Designing a helical minibinder for a bacterial methyl-accepting chemotaxis protein

This site on a bacterial methyl-accepting chemotaxis protein mixes greasy phenylalanines, methionines and leucines with lysines, asparagines and loop backbone. A binder has to cover the hydrophobic patches without burying polar groups that lack a partner.

Target sequence: MSDFFPWKDHYATGIPSIDSQHRRLVGLINELFLAMKEGKGNDILGKVLHDLAAYTKTHFAHEEKLFAEHRYPKAAVHIREHQGLVQQVADVSKDLAAGKPVLTLRVMNLLKDWLNTHILGSDQAYAPFLRERGVQ

Starting binder: SEAEFLAIQQKYYMAGLILAQSQLKSDMELRDMKKKGGASDEEIEELKKKHKKKNDKLEKEFKKREKKMEKAFAEYEKEKAAQ

Predicted starting complex, target first:
């Protein structure tokens, strides 16, 4: 059974702590996809989404701490992206709790935005800056 | 009936998942091609055309299922209100 987003080595930032967190996030995204594909009920989907949301906040806090410690020039733009993603997760969680039938598309758009714009986009942009400063 | 509604809902969910996965795979393929380097503008455009053809087909199927789902939900709600 294929994953929604199979991990490839060239997706790594070269920063072990970040790459470990990205692998965990991708794993949670793939768990959510599998639960939806198997037709799991809203309580199971809600738990997986809750775990993804909680770990997303942990990952963002880690990045934001590194930005502050090392004075990353584009921190403000990146933090605004974080706030947008956190809001999207909150909106999907609210719709799921209300039992709305259109959850699938909103969840999939959230996962695409998470993967394309954050993990493969913005996090790659800061990688050389933090690597130069010895971040692990 | 509820069983008929749930079956229609599952087909709608599956069409949405297939479309979203195809769109993500399209984005990833384009990103991977650009990151490796050496791709010409023509190769990039040809890949975009391939992606558009595939994703337009899947979007058409998704919209068909969405329309069926909306009708089924409205009918289910009417039956539920009538008891």
């Amino acid at each position: 059974m294929s994953d929604f987003f199979p991990w490839k080595d060239h997706y790594a930032t070269g920063i072990p702590s970040i790459d470990s967190q990205h692998r965990r996030l991708v794993g949670l995204i793939n768990e959510l996809f599998l639960a939806m594909k198997e037709g799991k009920g809203n309580d199971i989907l809600g738990k997986v989404l809750h775990d993804l949301a909680a770990y997303t906040k942990t990952h963002f806090a880690h990045e934001e701490k590194l930005f502050a410690e090392h004075r990353y020039p584009k921190a403000a733009v990146h933090i605004r992206e974080h706030q947008g993603l956190v809001q999207q997760v909150a909106d999907v969680s609210k719709d799921l709790a209300a039992g709305k039938p259109v959850l699938t598309l909103r969840v999939m758009n959230l996962l695409k935005d998470w993967l394309n714009t954050h993990i493969l986009g913005s996090d790659q942009a800061y990688a050389p800056f933090l690597r130069e400063r010895g971040v692990q | 009936s509820e069983a008929e509604f749930l079956a229609i809902q599952q087909k709608y969910y599956m069409a949405g998942l297939i479309l979203a996965q195809s769109q993500l795979k399209s984005d990833m393929e384009l990103r991977d091609m650009k990151k490796k380097g050496g791709a010409s503008d023509e190769e990039i455009e040809e890949l975009k055309k391939k992606h558009k053809k595939k994703n337009d087909k899947l979007e058409k199927e998704f919209k068909k299922r969405e329309k069926k789902m909306e009708k089924a939900f409205a009918e289910y709600e009417k039956e539920k209100a009538a008891q």

The 83-residue binder laid its first helix across the site, while the second reached the target's Pro101 and Leu105. Every structure and outcome here was computed, and none was checked by experiment. A script chose the edits, and each variant was compared with the baseline, the best design up to that point.

1. Q9E+A20R+R31S reduced predicted binding. The binder's Ala20 had rested against target Met108, and its Arg31 had hydrogen-bonded to the backbone of target Asn116 and Leu120. Arginine may have been too bulky at 20, and serine too short at 31. The variant had no reliable pose, so its contacts were unknown.

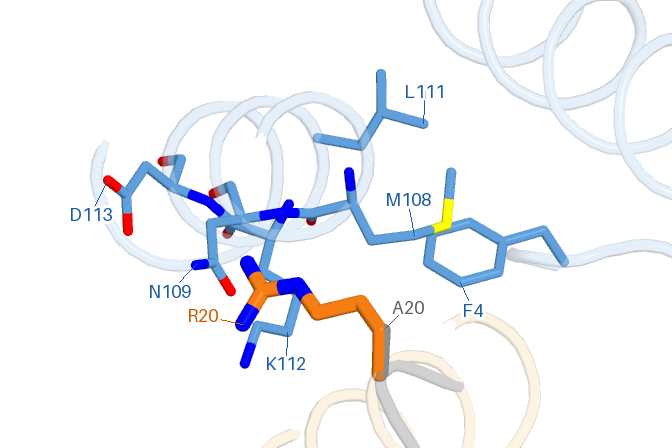
A20R near target Met108 and Lys112, overlaid on the earlier design's pose, with the old side chain gray, the new one orange and target residues blue. The close-ups each come from a single predicted structure, whose polar contacts are dashed; the text goes by what most predictions agree on, which may be fewer bonds.

2. Q21G+D32H+F73Y was predicted to weaken binding. The binder's Gln21 had hydrogen-bonded to the backbone of target Asp3, Asp32 had formed a salt bridge with target Lys8, and Phe73 had touched target Pro101. No dependable pose emerged, but glycine cannot supply a side-chain hydrogen bond and tends to destabilize helices.

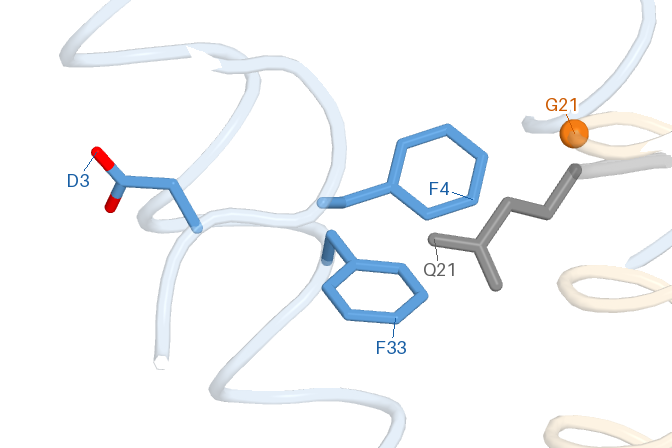
Q21G beside target Asp3, Phe4 and Phe33.

3. Y12K+M14Q+M28L scored below the baseline. The binder's Tyr12 had grazed target Val102, Met14 had lain along target Lys37, and Met28 had nestled among target Phe5, Tyr11 and Leu120. Branched leucine may have fitted less well than flexible methionine, though the placement was too uncertain to tell.

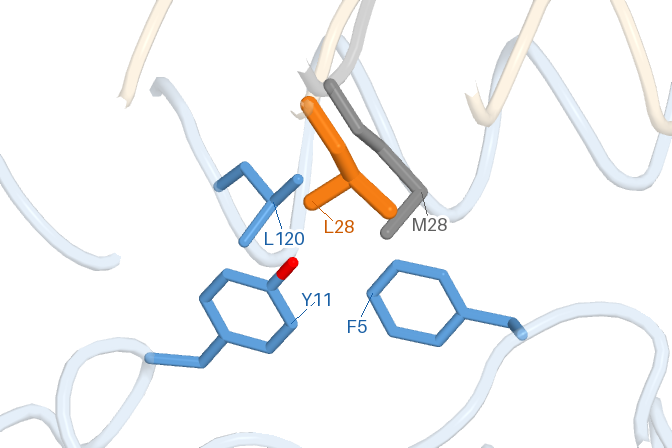
M28L near target Phe5, Tyr11 and Leu120, overlaid on the earlier pose.

4. With Q9E+Y13E+L17I, predicted affinity increased sharply. The binder's Tyr13 had contacted target Pro101 and Thr104, hydrogen-bonding to the proline's backbone, whereas Glu13 lay against target Met36. Ile17 kept leucine's contacts with target Phe33 and Met36 but left Lys37, and position 9 still only skimmed target Pro101. Elsewhere, the binder's Gln10 and Gln21 gained hydrogen bonds to the backbone of target Met36 and Phe4, respectively. Leu24 reached target Asn116, and Arg31 let go of target Leu120. Shedding the bulky tyrosine may have let the helix settle differently, but no edit was tested alone. This variant became the baseline.

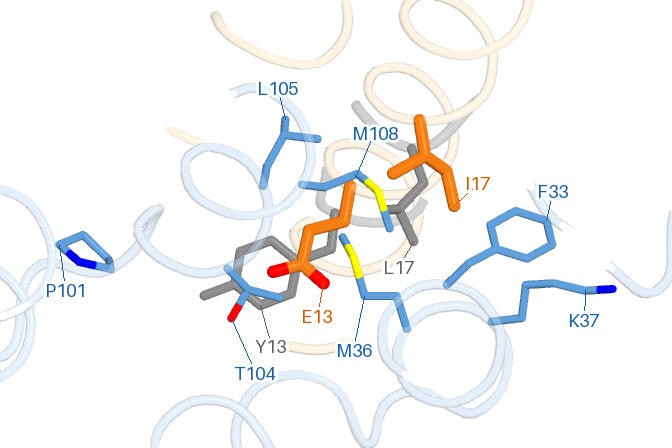
L17I and Y13E among target Phe33, Met36, Lys37 and Pro101.

5. A20E+L24Y+F62M was predicted to bind far more weakly, and had no trustworthy pose. In the baseline, the binder's Ala20 and Leu24 both met target Phe4 and Lys112, while Phe62 covered target Leu105. A carboxylate and a large ring may have crowded the surface around Phe4.

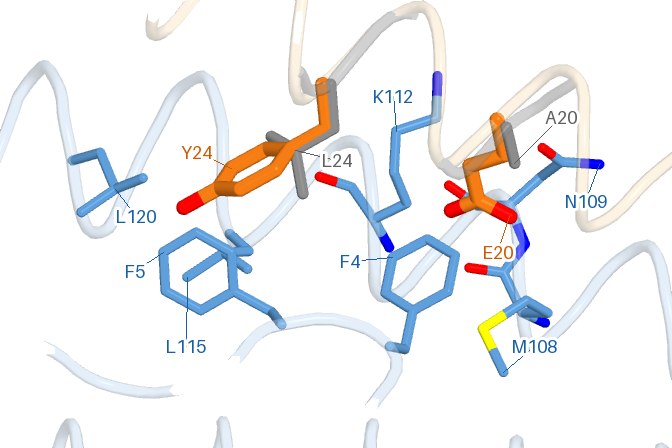
L24Y and A20E near target Phe4, Phe5 and Lys112, overlaid on the earlier pose.

6. Q10E+G16A+I17L greatly reduced predicted binding. The binder's Gln10 had hydrogen-bonded to the backbone of target Met36, Gly16 had brushed target Leu105, and Ile17 had sat on target Phe33 and Met36. Glutamate lacks glutamine's hydrogen-bond donor, and leucine branches differently from isoleucine, but without a firm pose the cause stayed open.

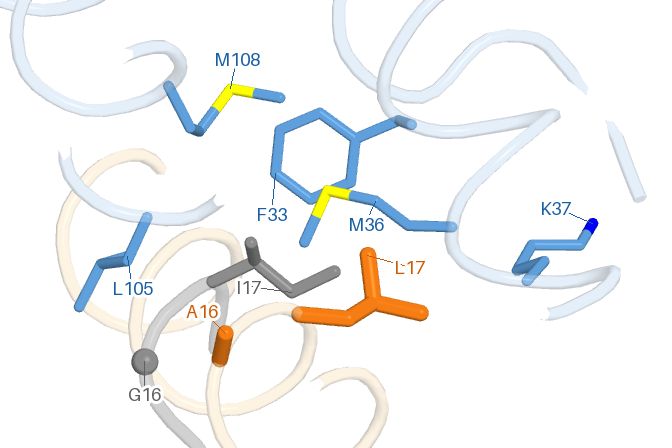
I17L and G16A near target Phe33, Met36 and Leu105.

7. For Q23Y+L24A+D32T, predicted affinity decreased steeply, and the binder could not be placed reliably. Its Gln23 had hydrogen-bonded to target Lys112, and Leu24 had filled the space by target Phe4 and Phe5. Alanine probably left that hydrophobic patch poorly covered. Asp32 had only grazed target His10.

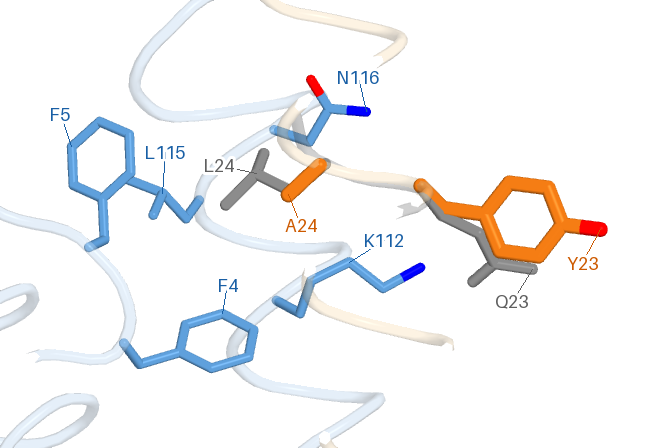
L24A and Q23Y near target Phe4, Phe5 and Lys112, overlaid on the earlier pose.

8. Y12F+I17L+L24Y scored far below the baseline, with no settled pose. The binder's Tyr12 had leaned on target Val102 and Leu105, and phenylalanine removed only its hydroxyl. Suspicion therefore fell more on the reshaped contact with target Phe33 and the larger ring facing target Phe4, both seen in earlier setbacks.

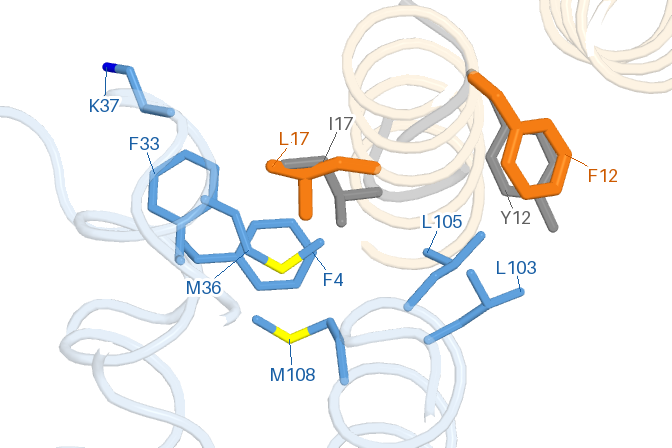
I17L and Y12F near target Phe33, Met36 and Leu105.

9. Q10D+I17L+Q21L was predicted to weaken binding severely. The binder's Gln10 and Gln21 had hydrogen-bonded to target backbone, at Met36 and at Asp3 and Phe4, and neither replacement side chain could donate such a bond. The pose was uncertain, and I17L again came with other edits, leaving its own effect unresolved.

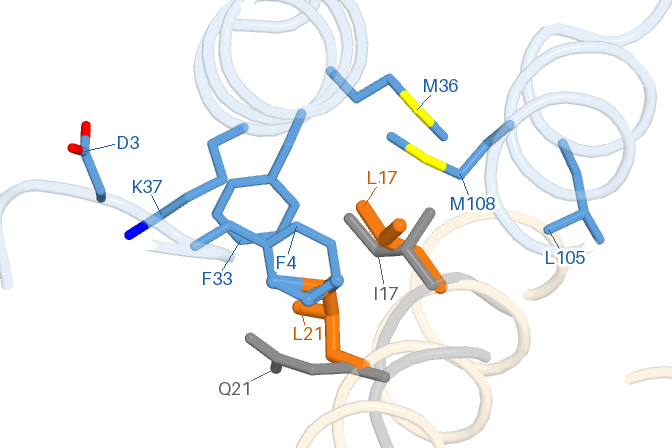
I17L and Q21L near target Asp3, Phe4, Phe33 and Met36.

10. After Y12E+L24A+D32S, predicted binding was much reduced. The binder lost the ring that had covered target Val102 and Leu105, along with most of the side chain facing target Phe4 and Phe5. Uncovering both greasy patches could explain the result, although no credible pose confirmed it.

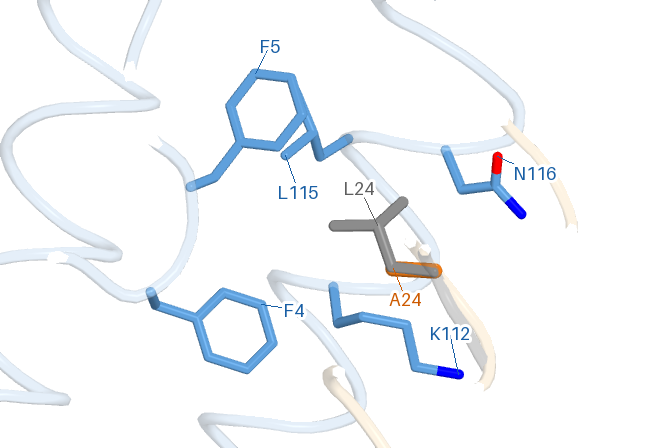
L24A near target Phe4, Phe5 and Leu115, overlaid on the earlier pose.

11. Q10T+Q21D+L24G brought a large decrease in predicted affinity and no clear pose. Glycine removed the binder's side chain facing target Phe4 and Phe5, and threonine shortened its reach toward target Met36. Aspartate put a negative charge where Gln21 had bonded to the backbone of target Asp3, a likely mismatch.

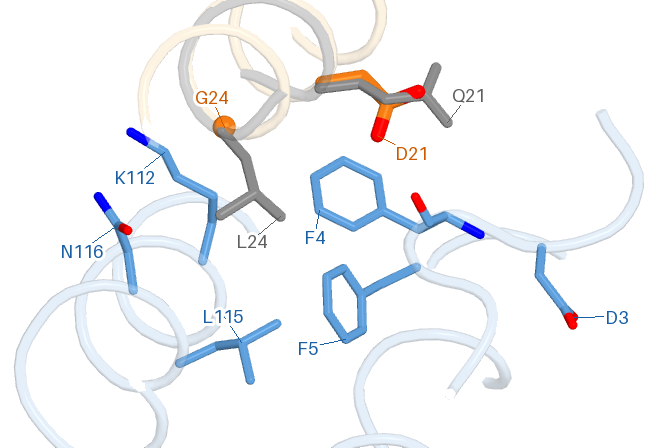
L24G and Q21D near target Asp3, Phe4 and Phe5, overlaid on the earlier pose.

12. Q21L+D27G+K57E was predicted to bind much more weakly, with an unresolved pose. The binder's Lys57 had made no lasting target contact. The likelier costs were the loss of Gln21's bonds to the target's N-terminal loop and of Asp27's hydrogen bond to target Asn116.

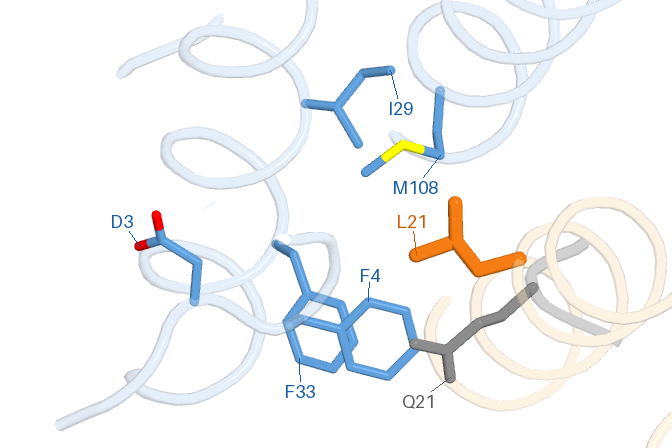
Q21L beside target Asp3, Phe4 and Phe33.

13. A20L+R31H+D32Q scored well below the baseline. The binder's Leu20 touched target Met108, Asn109 and Lys112, but lost alanine's contact with Phe4. His31 gave up arginine's hydrogen bonds to target Asn116 and merely skimmed His10 and Leu120, while position 32 stayed marginal. The binder also lost hydrogen bonds from Gln21 to target Asp3 and from Gln23 to target Lys112, plus Tyr12's contact with target Val102. The larger side chain at 20 may have nudged the helix out of place.

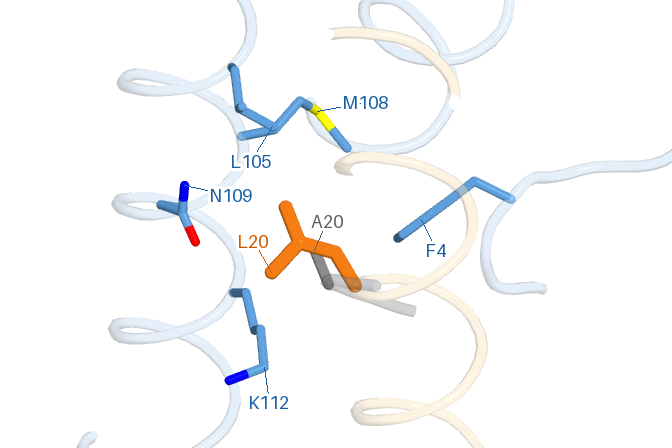
A20L among target Phe4, Met108, Asn109 and Lys112.

14. Q23K+R31M+F62L sharply reduced predicted binding and gave no reliable pose. Lysine at binder position 23 probably repelled target Lys112, glutamine's former partner. Methionine could not reproduce Arg31's hydrogen bonds to target Asn116, and leucine offered target Leu105 less surface than Phe62 had.

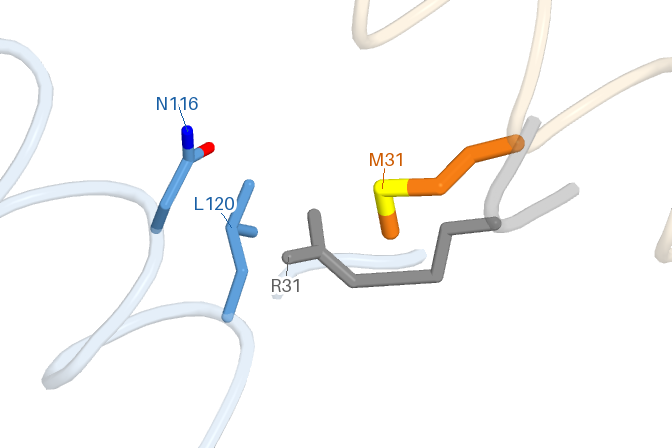
R31M beside target Asn116 and Leu120.

15. With E9M+G16R+A20M, predicted affinity decreased markedly. The binder's Glu9 and Gly16 had made only glancing contact with target Pro101 and Leu105, while Ala20 had sat against target Phe4 and Lys112. There may have been no room for long side chains at 16 and 20, but the pose was too doubtful to show it.

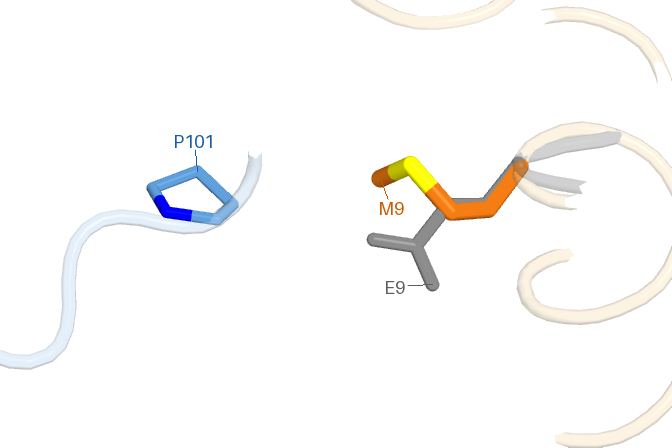
E9M near target Pro101, overlaid on the earlier pose.

16. Q10H+K25Q+F73L was predicted to strengthen binding. The binder's His10 traded glutamine's hydrogen bond to target Met36 for packing against target Lys37, so that bond was evidently dispensable. Leu73 met target Pro101 and Val102, whereas the baseline's Phe73 had no consistent contact. Position 25 stayed off the interface. The new packing plausibly helped, though the edits were not separated, and all were carried into the new baseline.

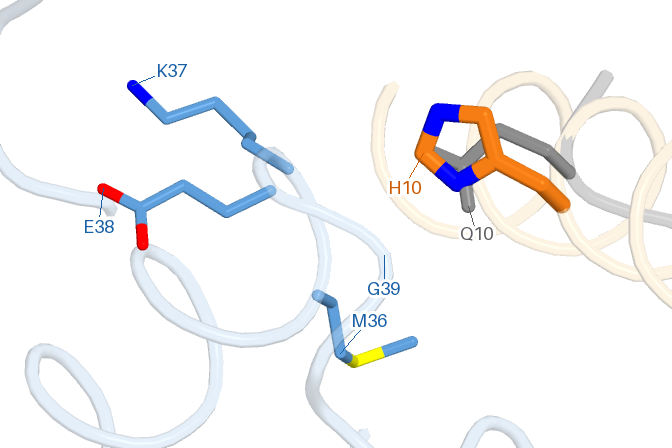
Q10H beside target Met36, Lys37, Glu38 and Gly39.

17. A20W+R31H+D32R was predicted to bind far more weakly, with no dependable pose. Tryptophan probably overfilled the binder's small slot by target Phe4 and Lys112. Histidine again replaced the arginine bonded to target Asn116, and Arg32 added positive charge near target His10.

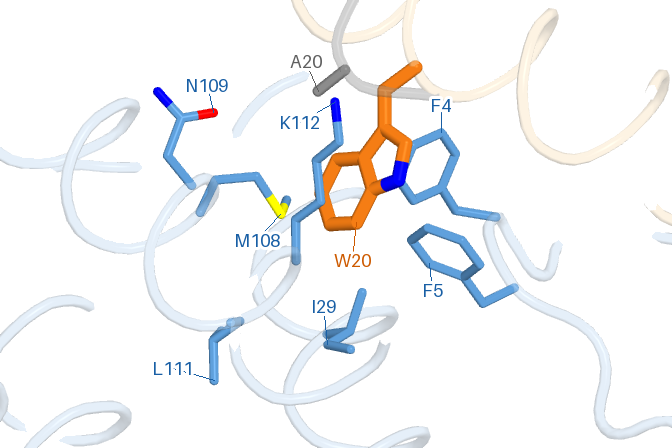
A20W near target Phe4, Met108 and Lys112.

The best design was variant 16, carrying Q9E+Q10H+Y13E+L17I+K25Q+F73L. It was predicted to bind far more tightly than the start, with a confidently modelled interface.

Final binder: SEAEFLAIEHKYEMAGIILAQSQLQSDMELRDMKKKGGASDEEIEELKKKHKKKNDKLEKEFKKREKKMEKALAEYEKEKAAQ

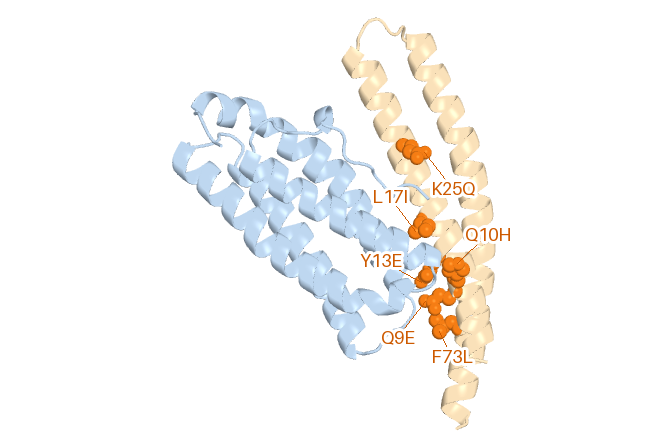
The final complex, with the target pale blue, the binder pale orange and side chains that differ from the start as orange spheres.

The predictions favored a hydrophobic stripe along the binder's first helix: Tyr12 on target Val102 and Leu105, Ile17 on target Phe33 and Met36, Leu24 on target Phe4 and Phe5, and Met28 on target Tyr11 and Leu120. From the second helix, Phe62, Met69 and Leu73 added nonpolar cover for target Pro101, Val102 and Leu105. The binder's Glu13 and His10 suited target Met36 and Lys37, respectively.

They also favored polar side chains with the right reach: Gln21 for the backbone of target Asp3 and Phe4, Gln23 for target Lys112, and Asp27 and Arg31 for target Asn116. The changes to avoid were enlarging the binder's Gly16 or Ala20, shrinking Leu24 or swapping it for tyrosine, and removing those polar partners. Because edits always came in groups, these preferences were inferred from patterns across variants, and no single residue's contribution was established.